Substitutions in a nanobody against a Peptidase A2 domain

Target, a Peptidase A2 domain-containing protein from the Parcubacteria group: MIVYRYKRGDDGTLRPVADVILAIGKQQVEVSFYIDSGADITLIPLQFGRALGFKHAQNEIKEIHGVSGAGVPYVERKVKMKFGAQWYLVTIAWALIEEVPPLLGRRDIFPEFRITFDETRRRIEFREAV
Starting nanobody, 121 residues: QVQLQESGGGLVQAGGSLRLSCAASGRLSDFNLVGWYRQAPGKERELVATISRSDITNYADSVRGRFTIARDNAKNTVYLQMNSLNPEDTAVYYCNAVRYKGYFLSGKNYWGQGTQVTVSS

The two are predicted to dock like this:
Amino acid sequence: MIVYRYKRGDDGTLRPVADVILAIGKQQVEVSFYIDSGADITLIPLQFGRALGFKHAQNEIKEIHGVSGAGVPYVERKVKMKFGAQWYLVTIAWALIEEVPPLLGRRDIFPEFRITFDETRRRIEFREAV
Amino acid sequence: QVQLQESGGGLVQAGGSLRLSCAASGRLSDFNLVGWYRQAPGKERELVATISRSDITNYADSVRGRFTIARDNAKNTVYLQMNSLNPEDTAVYYCNAVRYKGYFLSGKNYWGQGTQVTVSS
């Protein structure tokens, strides 16, 4: 079982946050993701993708709507995510702007776990699915 | 609000070493990712090295094994030790720090003003 305590943001709100490692080749970066069951795909802001060595061509740019109420330009990338003791191959959205939150979305990771948002104890729990 | 100030740049002969420092005006432990980028004239700014709050490090392939990033939270400073320098390392080196402390408070991305590193052959 993996457990994370909620973290207080600068707006004063306690939210579920998971600290994970993303890797591709020899590049790696630690990301503090907001756990977001309303997000279909995991999202990283621009600088985290640059730290992983990502570059993009104009013809691969897509838009996500609904994350911030406006369209967010992004590209998809496959990375390894270390979540707990295990590595998972995940598809992420690399946002081409900084003005988005880092979100751990439903794709790839959520199906691996039974997830408990414990608001009373201000913690989030990940148990391997049966 | 947060200011980053680089120091330690200069002129060095090939094969030499330099240590860059980046002092933060805020608490260094508040940043999710800190690191160094560099830009040579006519080229894009490129990754050199990053370090997370948990001391997870990352290096561009061109510097791996020669450069070491470290941080000292007590001094609010991140360091880049650069060994075995070659002329292709000549660039302006920029300190970078990224902070995300709110879902609706979009990421804050801070850059220093840069310090010149020149490696002569």
């Amino acid at each position: 079982m993996i457990v994370y305590r909620y973290k207080r943001g600068d707006d004063g709100t306690l939210r579920p946050v998971a600290d994970v490692i993303l890797a591709i080749g020899k590049q790696q970066v630690e990301v503090s993701f907001y756990i977001d069951s309303g997000a279909d795909i995991t999202l990283i802001p621009l600088q985290f993708g640059r730290a992983l060595g990502f570059k993009h061509a104009q013809n691969e740019i897509k838009e996500i709507h609904g994350v911030s109420g406006a369209g967010v330009p992004y590209v998809e990338r496959k990375v390894k995510m270390k979540f707990g003791a295990q590595w998972y191959l995940v598809t992420i959205a690399w946002a081409l702007i900084e003005e988005v939150p880092p979100l751990l979305g439903r794709r790839d990771i959520f199906p691996e776990f039974r997830i408990t948002f414990d608001e009373t104890r201000r913690r989030i729990e990940f148990r391997e699915a049966v | 609000q947060v200011q980053l100030q680089e120091s330690g740049g200069g002129l060095v002969q090939a094969g030499g070493s330099l240590r860059l420092s980046c002092a933060a005006s805020g608490r260094l432990s508040d940043f999710n990712l800190v690191g160094w980028y560099r830009q040579a004239p006519g080229k894009e700014r490129e990754l050199v090295a990053t370090i997370s709050r948990s001391d997870i490090t990352n290096y561009a392939d061109s510097v791996r094994g020669r450069f070491t990033i470290a941080r000292d939270n007590a001094k609010n400073t991140v360091y880049l030790q650069m060994n075995s320098l070659n002329p292709e390392d000549t660039a302006v080196y920029y300190c970078n720090a990224v902070r995300y402390k709110g879902y609706f408070l979009s990421g804050k991305n801070y850059w220093g003003q840069g310090t010149q590193v020149t490696v002569s052959s």

What does the nanobody face? Numbering runs sequentially along each chain. On the target, the site combines a strand edge from Lys26 to Tyr34, a helix offering Gln47, Phe48 and Ala51, and loops carrying acidic residues (Asp10, Asp11, Asp36, Glu98, Glu99) beside Pro101, Pro102 and Leu103. On the nanobody, CDR2 runs along the strand, CDR3 reaches the loops and the helix, and Leu33 of CDR1 sits against Val29 and Phe48.

How should the answers be read? Structures and outcomes alike come from a prediction model, not from measurement, and real binding may differ. Each mutant is compared with the reference, the best design so far, and its substitutions are carried forward only if it is predicted to bind better.

Is the Asn96Thr mutant predicted to bind the target less well than the reference? Asn96, in CDR3, lies against the target's Gln47.

Yes, the predicted binding is weaker. Thr96 only grazes Gln47, although the nanobody's Tyr37 now leans on that residue. Threonine lacks the amide group of asparagine, which probably suits the amide of Gln47 better.

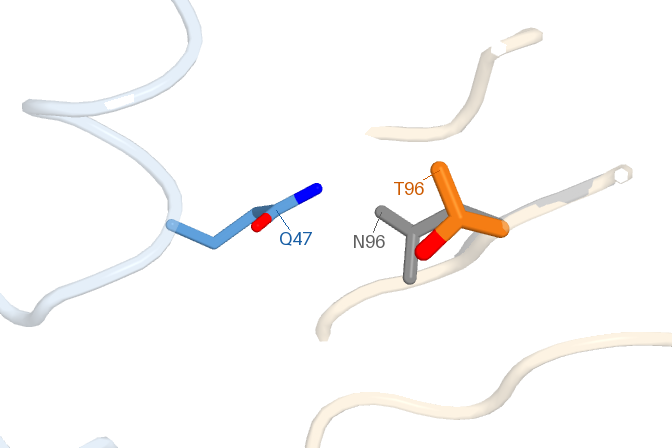
Asn96Thr beside the target's Gln47, with the old side chain in gray, the new one in orange and the target in blue. Only one of the repeated predictions is pictured each time, with dashes for its possible hydrogen bonds; only those that persist from model to model count as bonds in the text.

Does Gly102Val improve binding to the target? Gly102, in CDR3, has no side chain, and its backbone hydrogen-bonds to the target's Tyr34.

No, the prediction is that it makes binding worse. Val102 rests against Tyr34, but the backbone hydrogen bond is gone, and so is the salt bridge between the nanobody's Arg99 and the target's Asp10. The added bulk probably disturbs a tightly fitted stretch of loop.

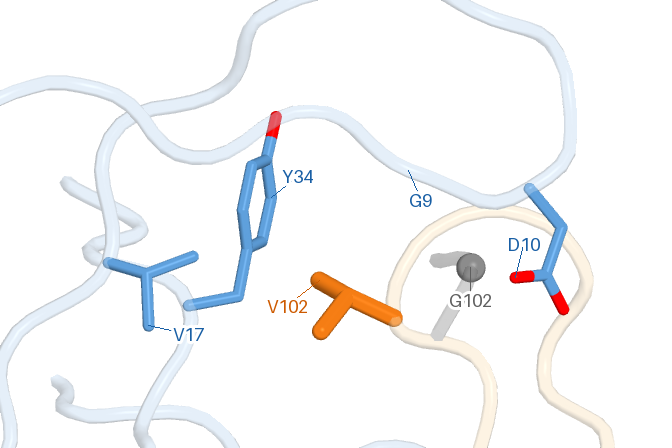
Gly102Val, drawn with the target's Gly9, Asp10, Val17 and Tyr34.

What does Ser106Pro do to the strength of the complex? Ser106, further along CDR3, sits against the target's Glu99.

It is predicted to strengthen it. Pro106 touches the same Glu99, so the modelled contacts do not explain the gain. Pro106 is carried forward into the reference.

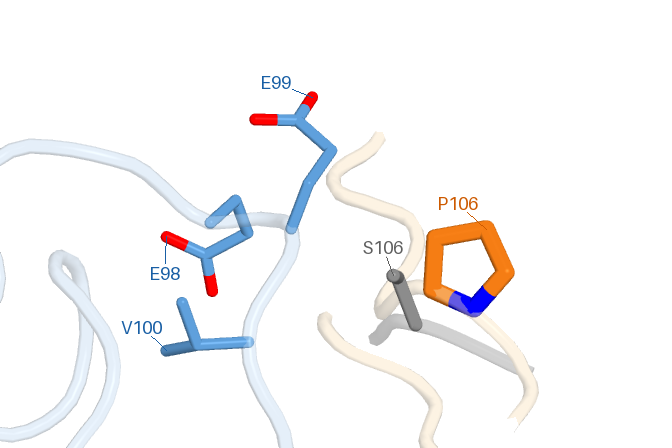
Ser106Pro, drawn with the target's Glu98, Glu99 and Val100.

Characterise the binding outcome of Thr50Phe. Thr50, at the start of CDR2, makes only slight contact with the target's Ala51.

Severely impaired binding is predicted. Phe50 does press against Ala51, and the backbone of Ser54 gains a hydrogen bond to Glu30, yet the mutant falls far behind. The large ring is probably too big for this spot, so more contact does not mean a better fit.

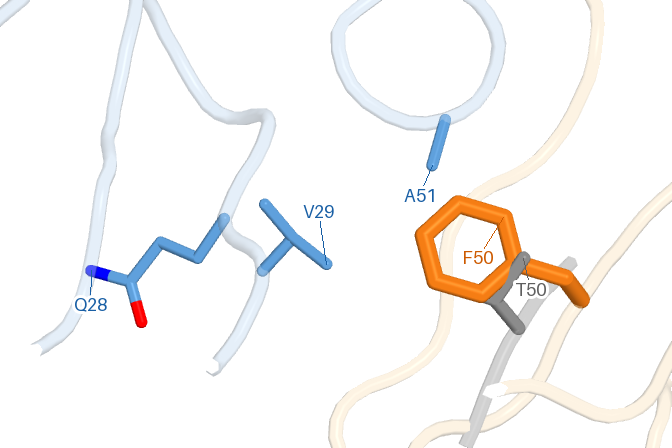
Thr50Phe, drawn with the target's Gln28, Val29 and Ala51.

My supervisor asked me to check this one: is the Ser54Thr version a better binder than the reference? Ser54, in CDR2, hydrogen-bonds to the target's Glu30.

No, the two are predicted to be on par. Thr54 keeps the hydrogen bond and also lies against Glu30, while the nanobody's Glu44 forms a salt bridge with the target's Lys55. Both side chains are small and carry a hydroxyl, which probably explains why so little changes.

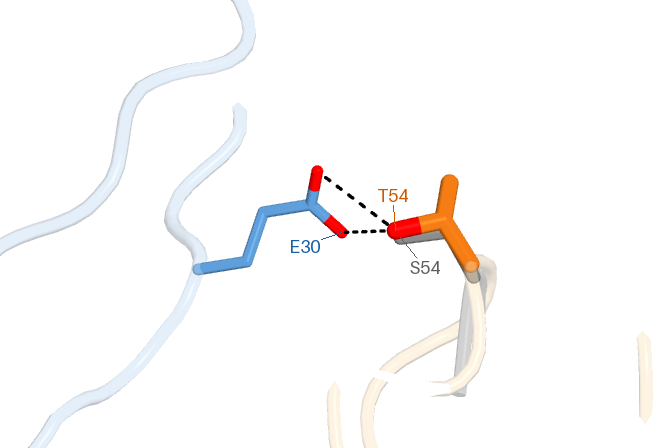
Ser54Thr beside the target's Glu30.

What is the expected binding outcome of Tyr59Thr? Tyr59, at the end of CDR2, hydrogen-bonds to the target's Gln27 through its backbone; its ring has no modelled contact with the target.

Probably diminished binding. Thr59 merely brushes Gln27, and Tyr37 loses its hydrogen bond to Gln47, while Arg64 gains one to Gln27. The large aromatic ring may help hold the nanobody's own surface in shape, a role threonine is too small to fill.

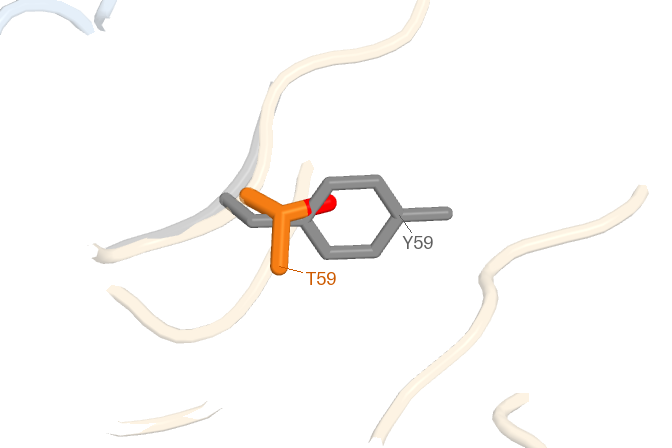
Tyr59Thr, with no target residue close enough to be drawn.

Is the mutant with both Leu105Tyr and Gly107Tyr predicted to bind less well than the reference? In CDR3, Leu105 sits against the target's Asp10, and Gly107 lightly touches Glu98 and Glu99.

No, comparable binding is predicted. Tyr105 has no steady contact with the target, whereas Tyr107 reaches Pro45, Gln47 and Glu98 and hydrogen-bonds to Glu98 and to the backbone of Gln47. Tyr100, however, loses its contact with Pro45. Gains and losses may offset each other, and the two substitutions cannot be judged separately.

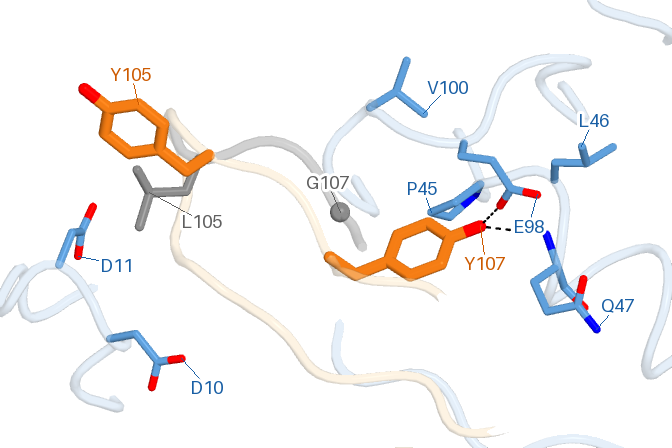
Leu105Tyr and Gly107Tyr, drawn with the target's Asp10, Asp11, Pro45, Leu46, Gln47, Glu98 and Val100.

Does Val98Asn improve binding to the target? Val98, in CDR3, lies against the target's Gln47.

No, it is predicted to be roughly neutral. Asn98 covers the same Gln47, and Tyr37 gains a hydrogen bond to the backbone of Ala51. Since Gln47 is polar but has a carbon chain, it can probably accept either kind of neighbour.

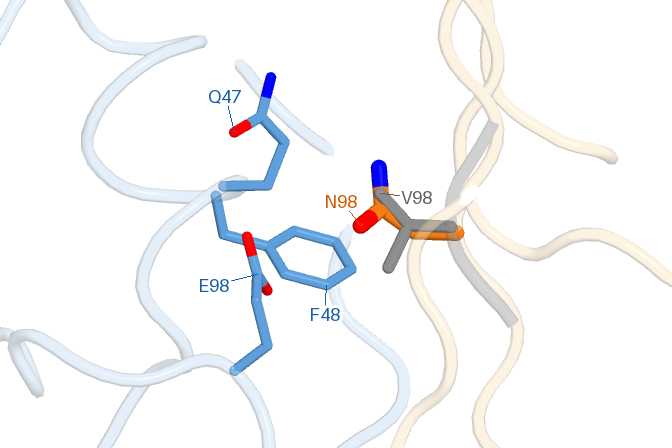
Val98Asn, drawn with the target's Gln47, Phe48 and Glu98.

What does Tyr103Glu do to the strength of the complex? Tyr103, in CDR3, nestles among the target's Arg15, Tyr34, Asp36 and Leu103, and hydrogen-bonds to Asp36.

It is predicted to weaken it. Glu103 forms a salt bridge with Arg15 and still touches Tyr34 and Leu103, but its negative charge now lies close to that of Asp36. That repulsion, together with the loss of the aromatic ring, probably outweighs the new salt bridge.

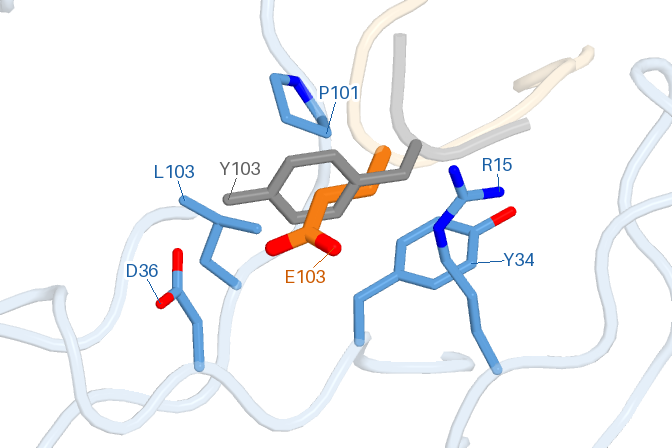
Tyr103Glu, drawn with the target's Arg15, Tyr34, Asp36, Pro101 and Leu103.

Characterise the binding outcome of Asn58His. Asn58, in CDR2, hydrogen-bonds to the target's Gln27 and to the backbones of Gln28 and Ala51, and lies against both glutamines.

Severely impaired binding is predicted. The model does not settle on a reliable placement for this mutant, so no new contacts can be read from it. Histidine's ring has a different shape and probably cannot replace the asparagine amide in so many hydrogen bonds.

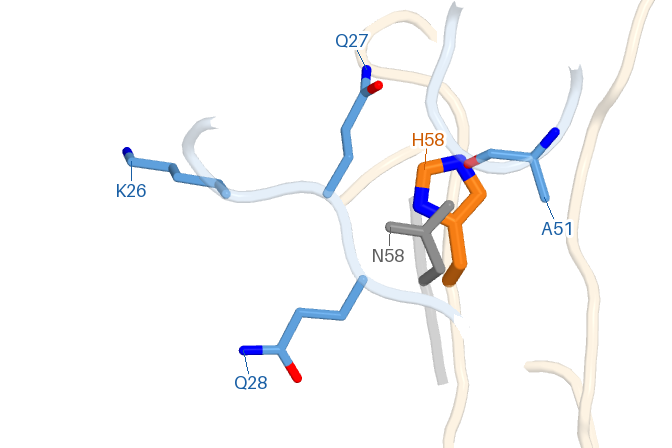
Asn58His, drawn with the target's Lys26, Gln27, Gln28 and Ala51.

Is the mutant carrying Asn32His and Phe104Gly a better binder than the reference, as a colleague would like to know? Asn32, in CDR1, skims the target's Ser32 and Phe48; Phe104, in CDR3, skims Asp11 and Arg15.

No, they are predicted to be on par. His32 still skims Ser32, and Gly104 comes near Tyr34 and Pro101. Tyr103 picks up contact with Arg8 and a backbone hydrogen bond to Arg15. Neither original side chain has much contact to lose, which probably accounts for the small effect of the pair.

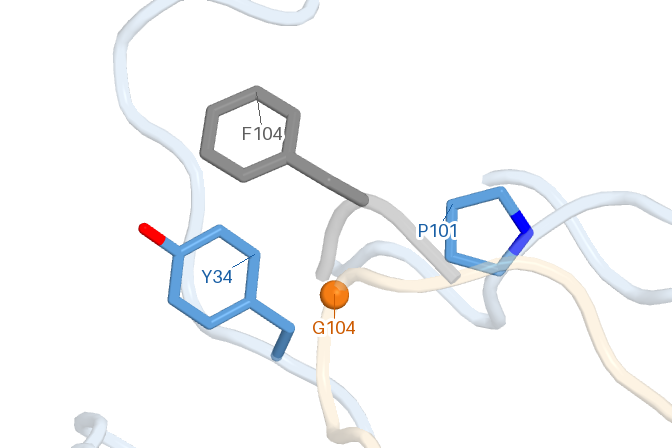
Phe104Gly, with the old binder laid onto the new pose and the target's Tyr34 and Pro101 drawn.

What is the expected binding outcome of Leu33Ile together with Tyr100Phe? Leu33, in CDR1, sits against the target's Val29 and Phe48. Tyr100, in CDR3, touches Pro45, Phe48 and Pro102 and hydrogen-bonds to Glu98.

Probably much diminished binding. Ile33 has only light contact with Val29 and Ala51, and Phe100 keeps Pro102 alone. Phenylalanine lacks tyrosine's hydroxyl, so the hydrogen bond to Glu98 is lost. Both positions lose contact, and the pair does not show which matters more.

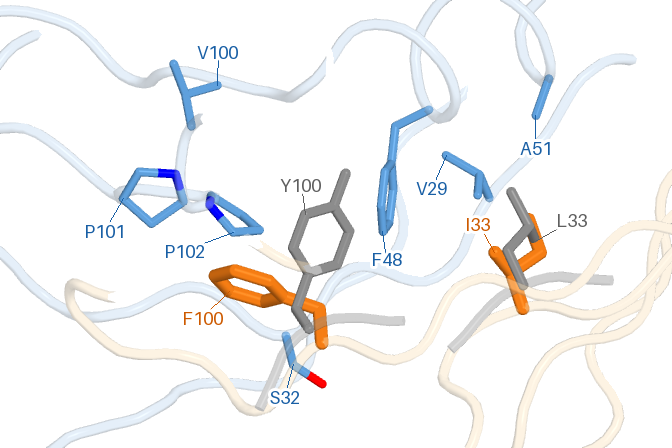
Leu33Ile and Tyr100Phe, drawn with the target's Val29, Ser32, Phe48, Ala51, Val100, Pro101 and Pro102.

Is the mutant with Lys101Arg and Gly102Leu predicted to bind less well than the reference? In CDR3, Lys101 lies against the target's Asp10 and pairs with it backbone to backbone, while the backbone of Gly102 hydrogen-bonds to Tyr34.

Yes, the predicted binding is weaker. Arg101 forms a salt bridge with Asp10, and Leu102 rests on Gly9 and Arg15, but both backbone hydrogen bonds disappear. Bulk at position 102 is a likely contributor, as Gly102Val is also predicted to be worse, though the share due to Lys101Arg remains unknown.

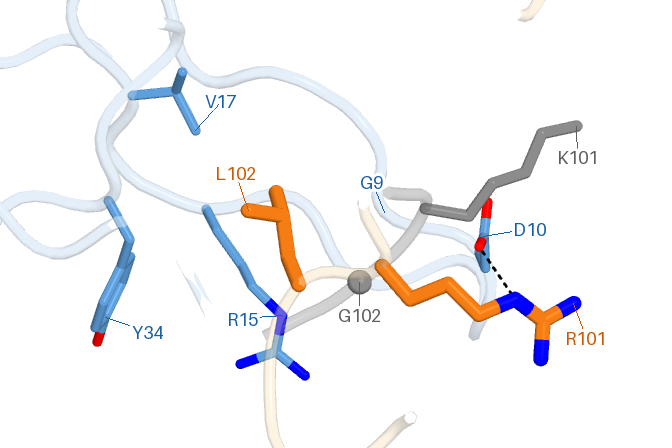
Lys101Arg and Gly102Leu, drawn with the target's Gly9, Asp10, Arg15, Val17 and Tyr34.

Does Ser52Trp improve binding to the target? Ser52, in CDR2, touches the target's Glu30 and hydrogen-bonds to it.

No, the prediction is that it makes binding worse. Trp52 spreads over Val29, Glu30, Phe48 and Ala51, but Leu33 loses Val29, the backbone of Thr57 loses its hydrogen bond to Gln28, and Asn58 loses its hydrogen bond to Gln27. The bulky ring system probably pushes its neighbours out of place.

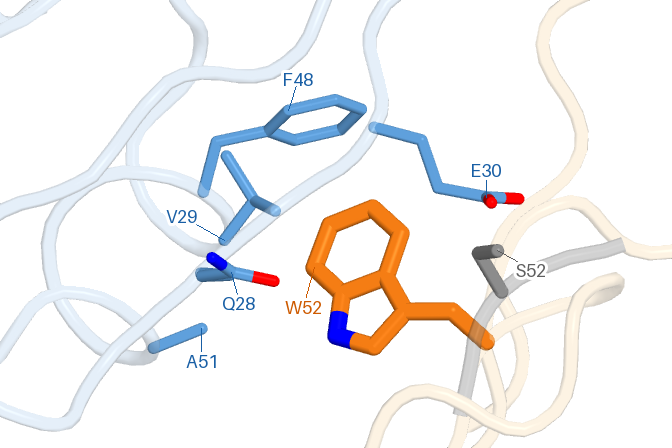
Ser52Trp, drawn with the target's Gln28, Val29, Glu30, Phe48 and Ala51.

What does Ile56Val combined with Pro106Gly do to the strength of the complex? Ile56, in CDR2, lies against the target's Gln28 and Glu30; Pro106, in CDR3, sits against Glu99.

It is predicted to strengthen it. Val56 keeps both of its neighbours, and Gly106 passes close to Glu98, Glu99, Val100 and Pro101. Next to it, the backbone of Gly107 now pairs with that of Glu98, which may help, but the gain cannot be assigned to either substitution. Both are carried forward.

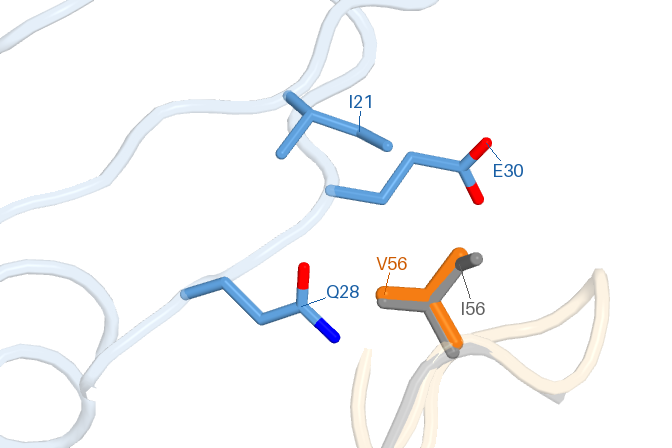
Ile56Val, drawn with the target's Ile21, Gln28 and Glu30.

Characterise the binding outcome of Ser54Asn. Ser54 still hydrogen-bonds to the target's Glu30.

Unchanged binding is predicted. Asn54 hydrogen-bonds to both Asp19 and Glu30 and lies against Glu30. As with threonine, a small polar side chain keeps the link to Glu30, and the extra hydrogen bond brings no predicted benefit.

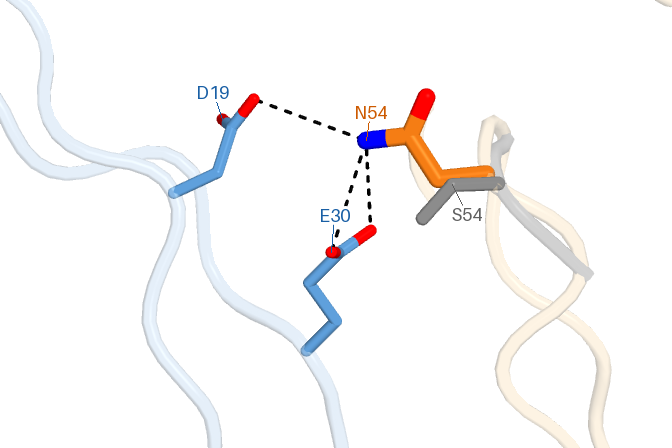
Ser54Asn, drawn with the target's Asp19 and Glu30.

Is the Asn109Thr version a better binder than the reference? Asn109, near the end of CDR3, touches the target's Glu98 and hydrogen-bonds to it.

No, they are predicted to be on par. Thr109 stays against Glu98 but loses the hydrogen bond, which therefore seems to contribute little here.

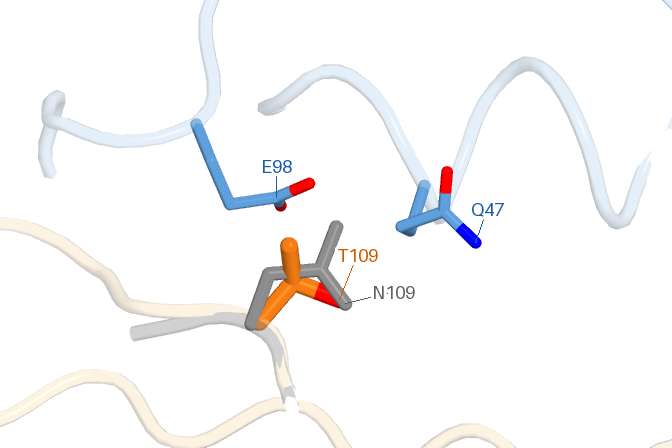
Asn109Thr, drawn with the target's Gln47 and Glu98.

Which design is the overall best? It is the one with Val56 and Gly106, predicted to bind better than the starting nanobody and modelled with a confident interface.

Final nanobody: QVQLQESGGGLVQAGGSLRLSCAASGRLSDFNLVGWYRQAPGKERELVATISRSDVTNYADSVRGRFTIARDNAKNTVYLQMNSLNPEDTAVYYCNAVRYKGYFLGGKNYWGQGTQVTVSS

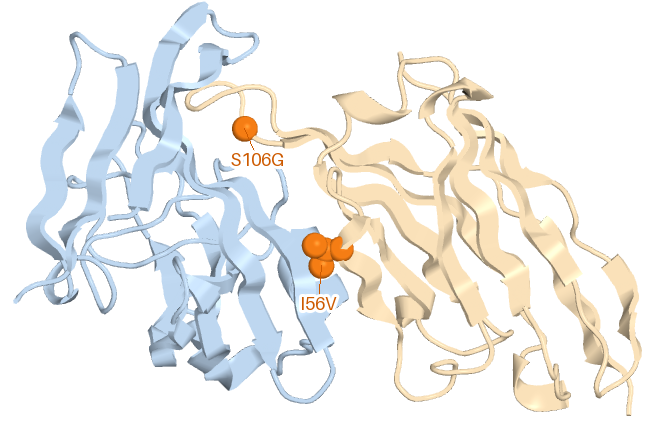
The whole final complex, with the target in pale blue, the binder in pale orange and the side chains that differ from the start as orange spheres.

What, then, does this target want from a binder? Along the strand, the predictions favor compact, polar CDR2 side chains. Asn58 appears central, with its hydrogen bonds to Gln27, Gln28 and Ala51, and histidine is predicted to be a poor replacement. Positions 50 and 52 are best kept small, since a large aromatic side chain is predicted to hurt at each. Position 54 is predicted to accept serine, threonine or asparagine near Glu30, and Tyr59 is preferred to threonine.

In CDR3, the predictions favor tyrosine at 103, near Arg15 and Asp36, over an acidic side chain, and asparagine at 96 over threonine. Position 102 is best left as glycine: valine is predicted to be worse alone, and leucine worse alongside Lys101Arg. Leu33 and Tyr100 are best kept together, as changing both is predicted to be costly, though their separate weights are unknown. Arg99 and Lys101 place positive charge near Asp10, a sensible match that no mutant tests alone.

Where is there freedom? Positions 98 and 109 are predicted to tolerate the changes tried, as are the pairs 32 with 104 and 105 with 107. At 106, proline is predicted to beat serine, and glycine, arriving with Val56, does better still, for reasons the contacts leave partly open. Above all, the predictions advise against adding bulk merely to gain contact, and against placing negative charge beside the target's acidic residues.